Varying an antibody Fv against a bacterial HicB family antitoxin

The surface covered by this antibody Fv was mostly helical, a mix of acidic, hydrophobic and small polar side chains bordered by loops. It belonged to a HicB family antitoxin from a bacterial type II toxin-antitoxin system. All structures and binding outcomes described here were computed, and none was measured.

Target sequence: MERIEIELLAPTVIRMPGRRFPGVVVQGDSLSIIRSEVAEVTTLCAQGEVGEALESAQYLLAKLDEILGYYEDVLAGHGIDRPY

Starting Fv: VH: QVQLVESGGGVVRPGRSLRLSCAASGFTFRHRGMNWVRQAPGKGLEWVAYILPYGIGQYYRDSVKGRFTISRDDSKNTLYLQMNSLRTEDTAVYYCARSPEESFTYGGYLYYMDVWGLGTTVTVSS VL: DIVMTQSPLSLSVTPGEPASISCRSSQSVNYGGLINKLDWYLQKPGHSPQLLIYLASNRFSGVPDRFSGSGSGTEYTLKISRVEAEDVGVYYCMQSLEFPLTFGQGTKLEIK

Co-folded model of the target and the binder:
Amino acid sequence: MERIEIELLAPTVIRMPGRRFPGVVVQGDSLSIIRSEVAEVTTLCAQGEVGEALESAQYLLAKLDEILGYYEDVLAGHGIDRPY
Amino acid sequence: QVQLVESGGGVVRPGRSLRLSCAASGFTFRHRGMNWVRQAPGKGLEWVAYILPYGIGQYYRDSVKGRFTISRDDSKNTLYLQMNSLRTEDTAVYYCARSPEESFTYGGYLYYMDVWGLGTTVTVSS
Amino acid sequence: DIVMTQSPLSLSVTPGEPASISCRSSQSVNYGGLINKLDWYLQKPGHSPQLLIYLASNRFSGVPDRFSGSGSGTEYTLKISRVEAEDVGVYYCMQSLEFPLTFGQGTKLEIK
């Protein structure tokens, strides 16, 4: 069994060996929920429900903003510049 | 104003079925994982089942697996528990309970239960 | 399954005095070395359970600051700095690391 060392900066923020910038770990069930949220937007668009589609998309955007905000805070706390 | 109200409890004989419902209001139901927790008379709390947001996955305690089905209708803001092949040891007050939204700070999905219903009583006796 | 063991199972406390309840898990409920997936609930007589403390030490909204949680790994403690009459009920710890979610046996708190 091979093992590698990773740098754990925070619960879901890690740096893989050889990488300059840390990455975000998304668990499989969380990823499946994100996929379902995108699927909801597409279904509402196909149904012509523009107001509900917008609300659904805004919820997804807020979730991504929360993830990126947390990532940025972790990097700042470790003295690492954002890669973007 | 956040509220969970269970219904569908009753008295039945062993081997029969019951369907519990939990009506949710005051929050966006489809975004929350939901639980059933039961409490036998004079006993402690026992987790029964959990269903993910959007209904994409379900988990059960071993003693109910294959007999109970947790489900949700997000268009009606309603959680269900279909209980088949009921046994006397299923006698309990059944609570529905809401889990928090995913929090990236805490490593993803959180399964603690921040809002509980009033409970509905199921009695299985011969 | 992770077995949760509470102690004591019952306690009687004079109003205004502190109380402490322990919860031990059969294996660590720490996620990623950083987050303790251990929560505390109170069930007052005749009522549904209510959340007190989540993730070992975070007080849920509306819970008085006389309640505090601590611990890590396999050992956790709920403390009430000054017990009041309204604190009577049964306290449960629960691990929320993995399914099946499992509760401790409960600790009944009474007023002397």
């Amino acid at each position: 069994m091979e093992r590698i060392e990773i740098e754990l900066l925070a619960p879901t923020v890690i740096r893989m060996p050889g990488r300059r910038f840390p990455g975000v770990v998304v668990q499989g069930d969380s990823l499946s929920i994100i996929r379902s949220e995108v699927a909801e937007v597409t279904t509402l668009c196909a149904q012509g429900e523009v107001g509900e589609a917008l609300e659904s998309a805004q919820y997804l955007l807020a979730k991504l903003d929360e993830i990126l905000g947390y990532y940025e805070d972790v990097l700042a706390g470790h003295g690492i510049d954002r890669p973007y | 104003q956040v509220q969970l109200v269970e219904s569908g409890g009753g008295v039945v004989r062993p081997g029969r079925s019951l369907r519990l419902s939990c009506a949710a209001s005051g929050f966006t139901f489809r975004h929350r994982g939901m639980n059933w927790v039961r409490q036998a008379p004079g006993k402690g709390l026992e987790w029964v089942a959990y269903i993910l947001p959007y209904g994409i996955g379900q988990y059960y305690r071993d003693s109910v697996k294959g007999r109970f089905t947790i489900s949700r209708d997000d268009s009606k803001n309603t959680l269900y528990l279909q209980m088949n092949s009921l046994r006397t040891e299923d006698t309990a007050v059944y609570y529905c309970a809401r889990s928090p939204e995913e929090s990236f700070t805490y490593g993803g999905y959180l399964y603690y239960m921040d809002v509980w219903g009033l409970g509905t009583t199921v009695t299985v006796s011969s | 399954d992770i077995v949760m063991t509470q102690s004591p199972l019952s306690l009687s406390v004079t109003p205004g005095e502190p109380a402490s309840i322990s919860c031990r898990s059969s294996q660590s409920v720490n996620y990623g070395g950083l987050i303790n997936k251990l929560d505390w609930y109170l069930q007052k007589p005749g009522h549904s359970p209510q959340l007190l403390i989540y993730l070992a030490s975070n007080r849920f909204s509306g819970v008085p600051d006389r309640f505090s949680g601590s611990g890590s790994g396999t050992e956790y403690t709920l403390k009430i700095s000054r017990v009041e009459a309204e604190d009577v009920g049964v306290y449960y710890c629960m691990q929320s690391l993995e399914f099946p979610l499992t509760f401790g046996q409960g600790t009944k708190l009474e007023i002397k």

Heavy and light chain residues carry the prefixes H: and L:, and target residues have no prefix. Numbering runs sequentially along each chain and follows no antibody scheme.

In the starting model, CDR-H1 met E40 and Y59, and CDR-H2 lay along the helix from S32 to E37. CDR-H3 reached from D29 and S30 across to K63, I67 and Y70, while CDR-L1 rested against P11. Each variant was made from the best design so far, called the parent, and compared with it.

The first variant carried H:Y54->G in CDR-H2, where the tyrosine had lain against I33, S36 and E37. Binding after this change was predicted to be far weaker, and the starting design remained the parent. The variant could not be placed reliably on the target, so its contacts were unknown. Glycine probably cost a broad packing surface and may also have loosened the loop.

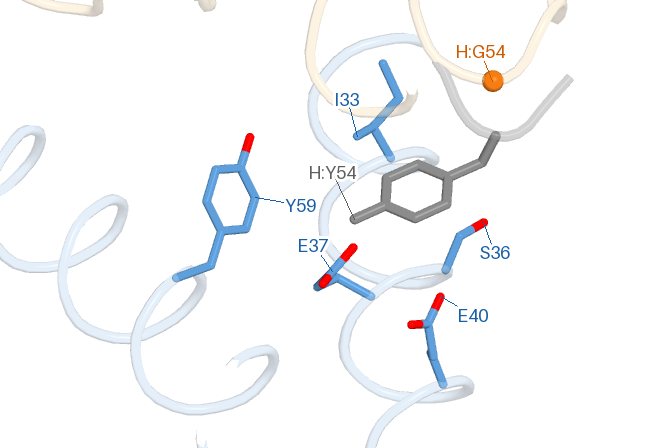
H:Y54->G near I33, S36, E37, E40 and Y59, with the old side chain in gray, the new residue in orange and target residues in blue. In every panel, a dashed line is a polar contact in that particular model; the text counts only contacts that most of the models share.

In CDR-H3, H:Y109->L replaced a tyrosine that touched D29, S30 and I33. With this change, the Fv was expected to bind the target far more avidly, and the variant became the parent. Leucine stayed against D29 and I33 but no longer reached S30. Since it added no contact, the gain may have come from fit, with a compact hydrophobic side chain settling beside I33 more easily than a large ring.

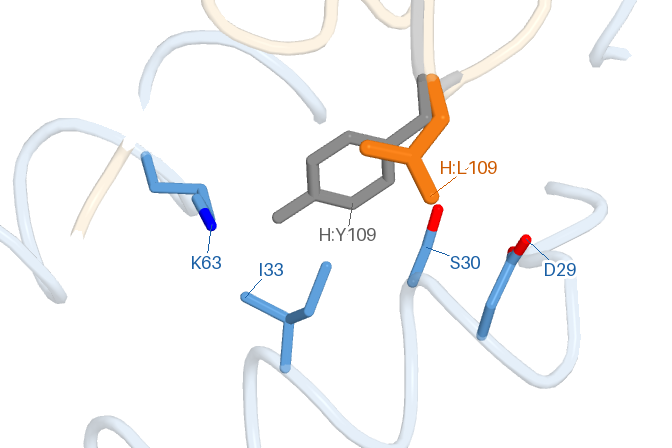
H:Y109->L with target residues D29, S30, I33 and K63.

H:S103->A removed the hydroxyl from a CDR-H3 serine that only grazed E66. Our calculations indicated that the change was roughly neutral toward complex formation, so the parent was kept. Alanine made the same glancing contact, which suggested that the hydroxyl had contributed little.

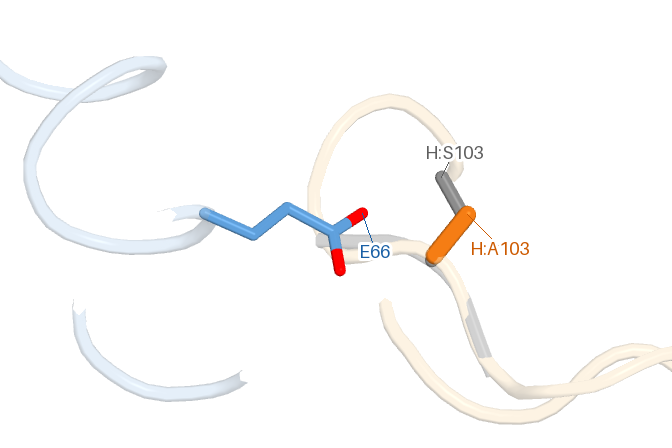
H:S103->A beside target residue E66.

H:T105->R put a long, positively charged side chain in place of a CDR-H3 threonine that rested on Y70. Once it was made, the modelled interaction was strengthened, and the arginine was carried forward. It too lay against Y70, while H:E102 gained packing with S30, and H:F104 with V24 and Y70. Arginine can pair well with an aromatic ring, and its charge may have suited the nearby D73, although no salt bridge appeared.

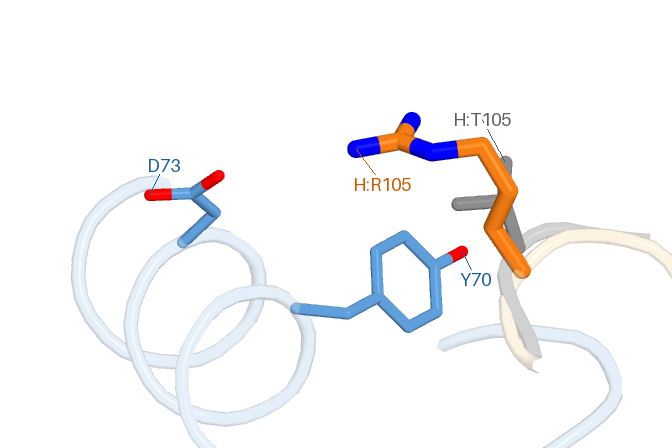
H:T105->R with target residues Y70 and D73.

In CDR-L1, L:G32->L added a side chain where glycine had only brushed P11. Predicted binding after the change was stronger, and this variant became the parent. The leucine nestled against L8 and P11, and its neighbor L:L34 gained L8 and A10. Elsewhere, H:F104 gained V26 but lost its packing with Y70 and a backbone hydrogen bond to E66, and H:E102 lost its packing with S30. Covering the hydrophobic strand and the adjoining proline probably outweighed those losses.

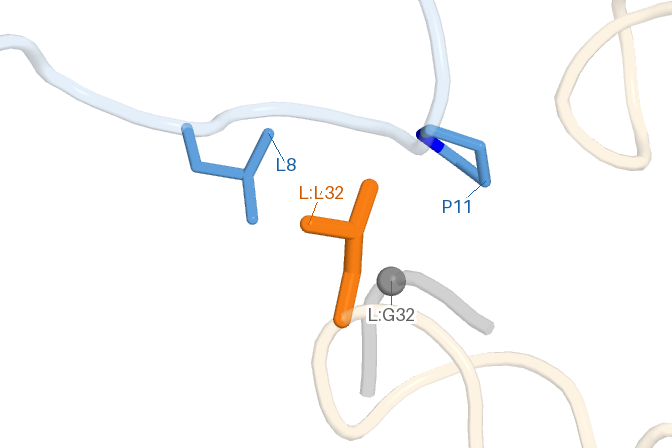
L:G32->L with target residues L8 and P11.

H:G107->Q replaced a CDR-H3 glycine that lay just within reach of P11, T12 and Q27. With glutamine there, the Fv was predicted to bind less avidly, and the glycine stayed. The new side chain pressed against T12 and H:F104 regained Y70, but H:F104 lost V26 and L:L34 lost L8. The added bulk may have displaced its neighbors, or the loop may have needed a backbone shape that glycine adopts more readily.

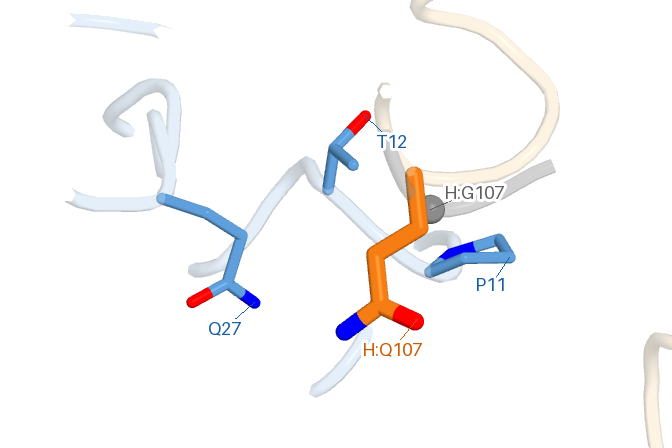
H:G107->Q with target residues P11, T12 and Q27.

H:L109->Y restored the starting tyrosine where leucine sat against D29 and I33. The calculations indicated that this disfavored complex formation, so leucine was retained. Tyrosine touched S30 and I33, H:I56 shifted from S32 to D29, and both L:L32 and L:L34 lost L8. The ring seemed to alter how the Fv was seated, with effects reaching as far as the light chain.

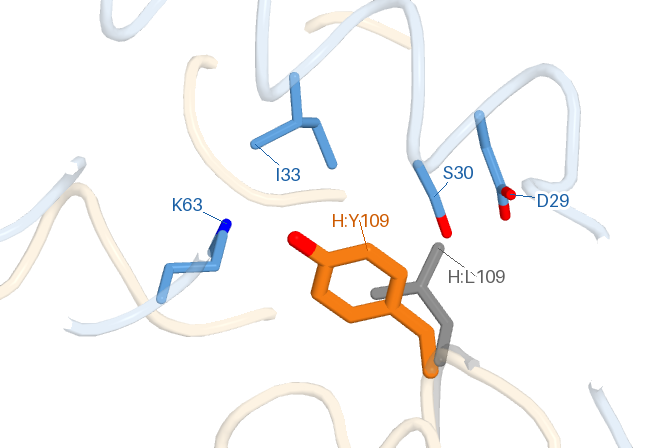
H:L109->Y with target residues D29, S30, I33 and K63.

H:L109->D exchanged the same leucine, with its contacts to D29 and I33, for an acid of similar size. The computed interaction was undermined, and the parent stood. Aspartate gave up the leucine's packing and brought a negative charge close to D29. H:E102 gained packing with S30, and H:F104 traded V26 for Y70. Charge repulsion and the loss of hydrophobic cover for I33 were the likely costs.

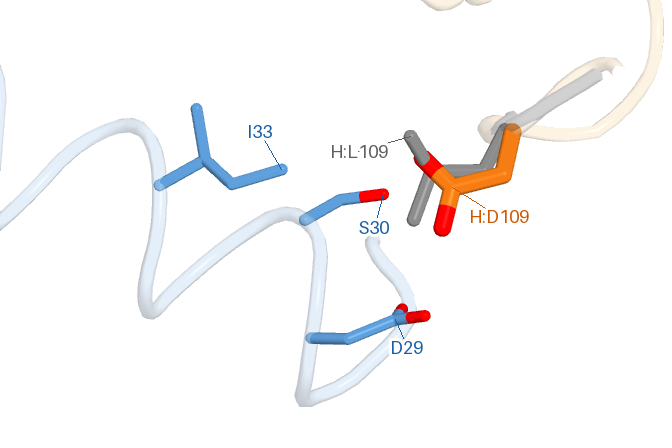
H:L109->D with target residues D29, S30 and I33.

L:L32->I moved the branch point of the side chain that covered L8 and P11. Binding afterward was predicted to be about the same, and the parent kept its leucine. Isoleucine covered the same residues, and H:E102 added packing with K63. This patch appeared to accept either shape of branched hydrophobic side chain.

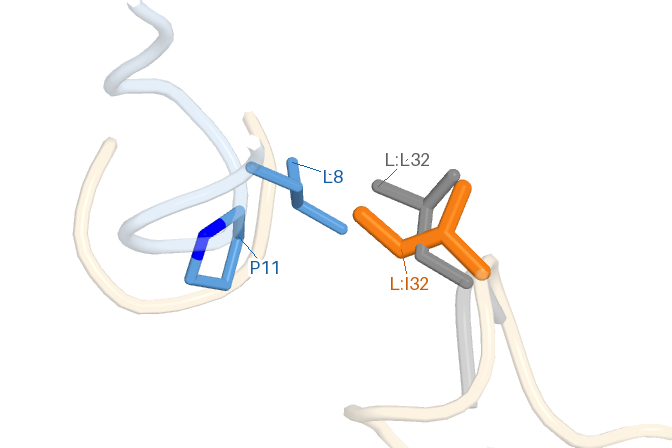
L:L32->I with target residues L8 and P11.

H:Y54->L put an aliphatic side chain in place of the ring that spanned I33, S36 and E37. With it, the Fv was expected to bind far less avidly, and the change was dropped. Leucine reached only S36. Hydrophobicity alone was apparently not enough here, perhaps because a branched side chain could not lie along the helix as a flat ring did.

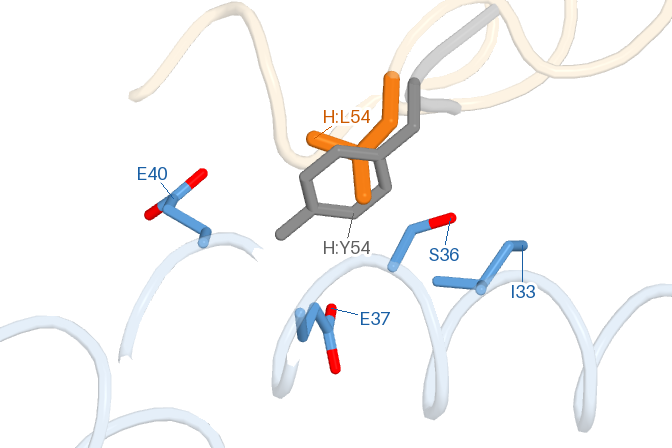
H:Y54->L with target residues I33, S36, E37 and E40.

H:R105->L removed the positive charge from the position resting on Y70. Our calculations indicated that leucine disfavored complex formation, and arginine was kept. Leucine still touched Y70, and H:E102 gained packing with K63, so the contacts did not explain the result. That arginine outranked both threonine and leucine pointed to its charge or its reach as the useful feature near Y70 and D73.

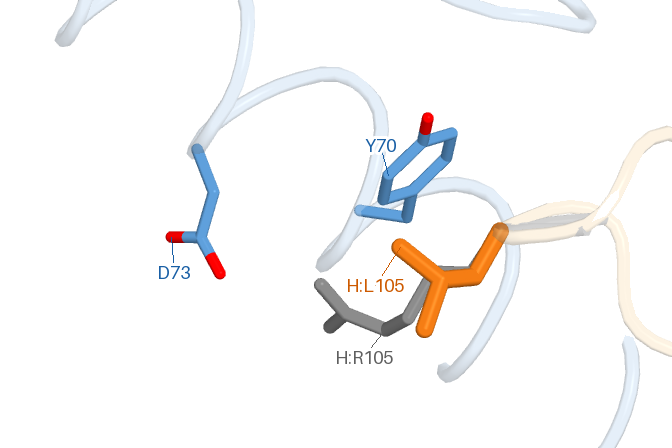
H:R105->L with target residues Y70 and D73.

L:L32->S placed a small polar residue where leucine lay over L8 and P11. Once this change was made, the predicted interaction was weakened, and the parent was unchanged. Serine merely skimmed L8 and no longer met P11. Like glycine, it probably offered too little nonpolar surface for a patch that leucine and isoleucine could both cover.

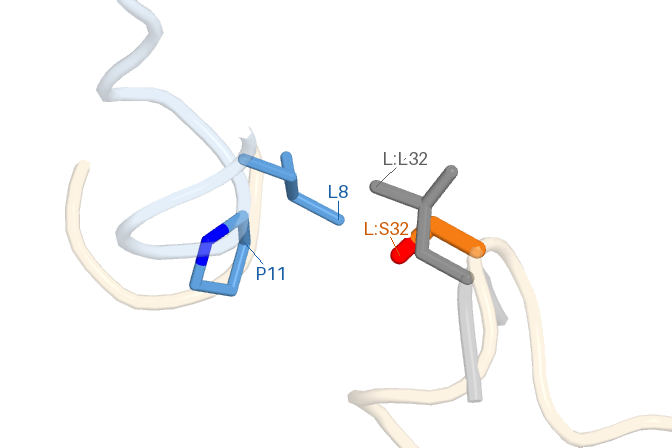
L:L32->S with target residues L8 and P11.

H:Y54->A cut the tyrosine on I33, S36 and E37 back to a methyl group. Modelled binding after the change was weaker, and the tyrosine stayed. Alanine kept only a faint contact with S36, and L:L32 lost L8. Target E37 found new partners, forming a salt bridge with H:R30 and a hydrogen bond with H:H31, but these apparently did not make up for the missing ring.

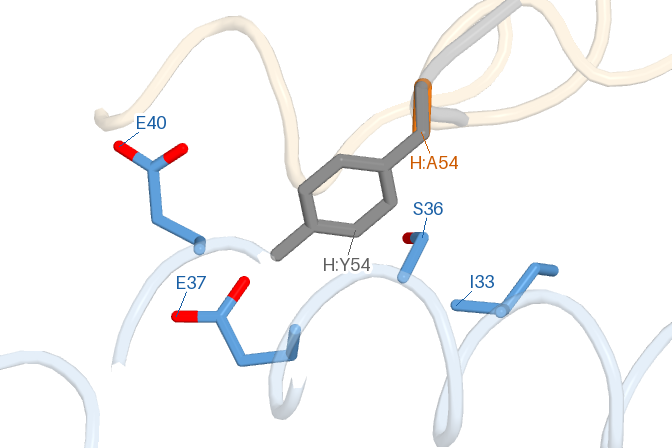
H:Y54->A with target residues I33, S36, E37 and E40.

H:P53->I replaced the adjacent CDR-H2 proline, which leaned on I33. With isoleucine, the Fv was predicted to hold the target less avidly, so proline was retained. The new residue also touched I33, and the contacts offered no explanation. Proline restricts the backbone and may have held the loop in a shape that presented H:Y54 to the helix.

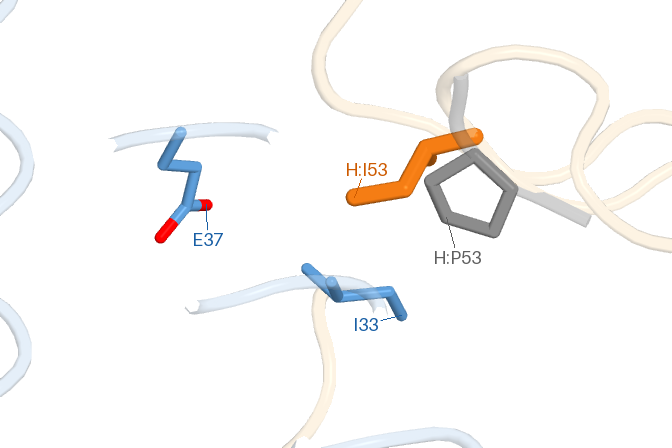
H:P53->I with target residues I33 and E37.

H:Y54->H substituted a smaller, more polar ring for the tyrosine against I33, S36 and E37. The calculations indicated that this was about neutral toward complex formation, and the parent was kept. Histidine lost I33 but stayed against S36 and E37, adding a hydrogen bond to E37. L:Y31 also gained a hydrogen bond to Q27. A flat ring seemed to preserve much of the fit, with the polar bonds perhaps offsetting the lost packing.

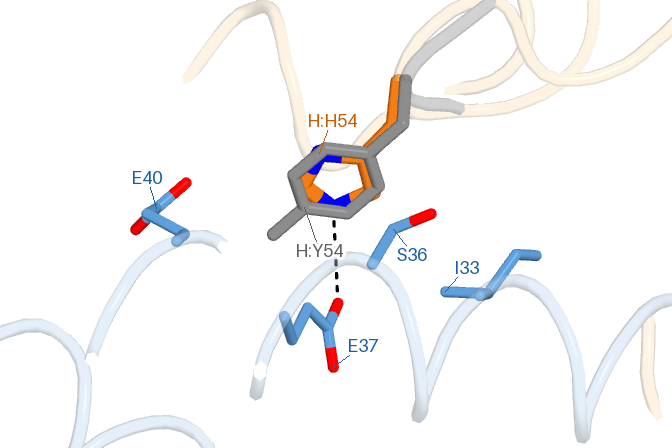
H:Y54->H with target residues I33, S36, E37 and E40.

H:Y54->E brought an acid to the tyrosine's place beside I33, S36 and E37. Once it was introduced, the computed interaction was undermined, and the variant was set aside. Glutamate touched S36 and E37, but its charge sat close to that of E37. H:R30 gained a hydrogen bond to target S56, H:F104 traded V26 for Y70, and L:L32 lost L8. Repulsion and the absence of a ring probably both counted against it.

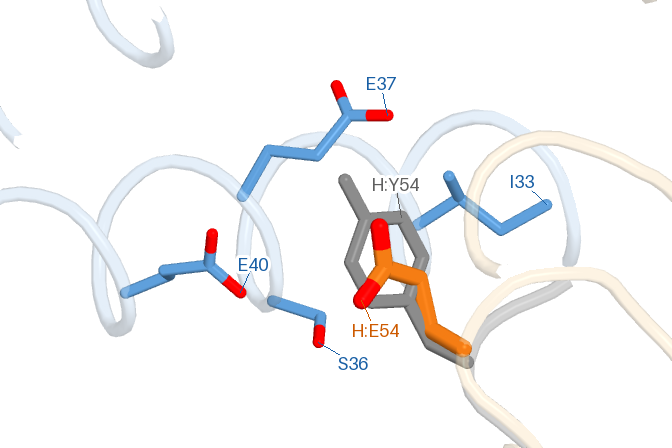
H:Y54->E with target residues I33, S36, E37 and E40.

H:P53->L exchanged the proline on I33 for a longer, more flexible hydrophobic residue. Binding after this change was predicted to be weaker, and proline again stayed. Leucine maintained the I33 contact, and both H:E102 and H:F104 gained packing with S30, none of which accounted for the decline. Taken with the isoleucine variant, this suggested that proline mattered for the shape of the loop.

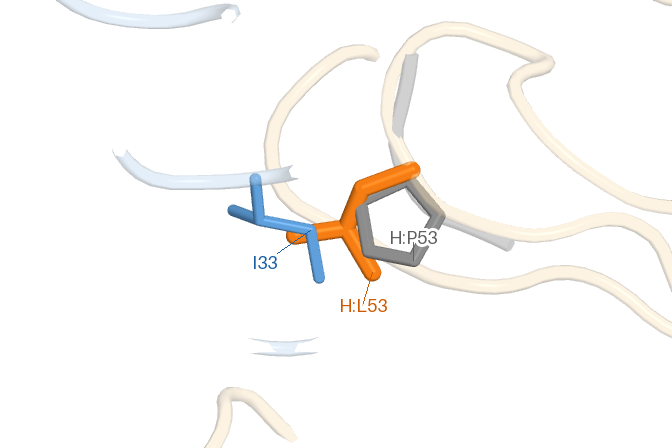
H:P53->L beside target residue I33.

H:Y106->F took the hydroxyl off a CDR-H3 tyrosine that scarcely reached P11. With phenylalanine, the Fv was expected to bind much as before, and the parent was retained. The contact with P11 remained marginal, so the hydroxyl probably had little role at the interface.

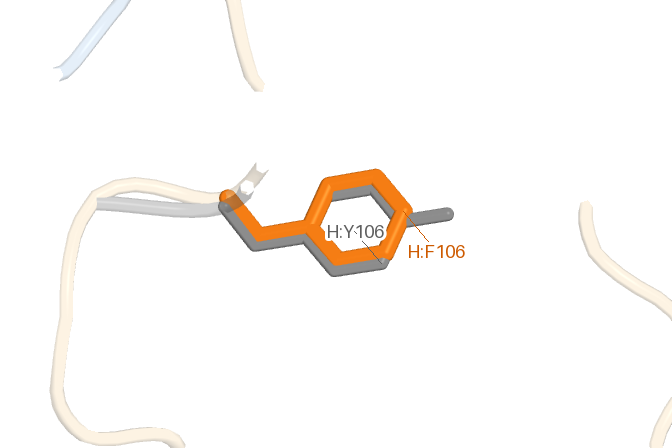
H:Y106->F, with no target residue close enough to be drawn.

The best design of the series combined H:Y109->L, H:T105->R and L:G32->L. Its predicted binding was far better than that of the starting Fv, and its interface was modelled with confidence.

Final Fv: VH: QVQLVESGGGVVRPGRSLRLSCAASGFTFRHRGMNWVRQAPGKGLEWVAYILPYGIGQYYRDSVKGRFTISRDDSKNTLYLQMNSLRTEDTAVYYCARSPEESFRYGGLLYYMDVWGLGTTVTVSS VL: DIVMTQSPLSLSVTPGEPASISCRSSQSVNYLGLINKLDWYLQKPGHSPQLLIYLASNRFSGVPDRFSGSGSGTEYTLKISRVEAEDVGVYYCMQSLEFPLTFGQGTKLEIK

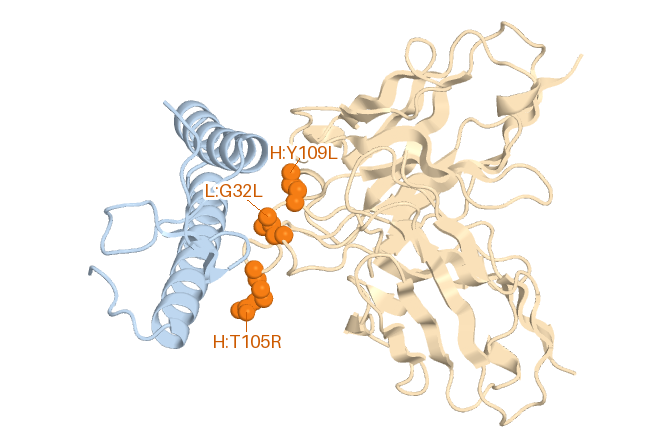
The whole final complex, with the target in pale blue, the Fv in pale orange and the side chains that differ from the start as orange spheres.

Along the target helix from D29 to E37, the predictions favored a compact hydrophobic leucine at H:109 and a flat ring, tyrosine or histidine, at H:54, with proline beside it at H:53. Against Y70 they favored arginine at H:105. Over L8 and P11 they favored leucine or isoleucine at L:32, next to L:L34. Glycine was preferred to glutamine at H:107, while the hydroxyls at H:103 and H:106 appeared dispensable.

Other positions carried the modelled interface but were never varied. H:F104 sat against T12, V26 and I67, H:I56 against S32 and I33, and L:I35 against P11. H:R30 and H:E102 formed salt bridges with E40 and K63, respectively, and H:H31 and H:E101 engaged Y59.

The predictions argued against acids facing D29 or E37, tyrosine at H:109, glycine or serine at L:32, and threonine or leucine at H:105. They also disfavored giving up the ring at H:54 or the proline at H:53, even for another hydrophobic residue. Leucine was favored at H:109 and L:32 but disfavored at H:53, H:54 and H:105, so the predictions rewarded hydrophobic side chains only where they suited the local shape and charge of the site.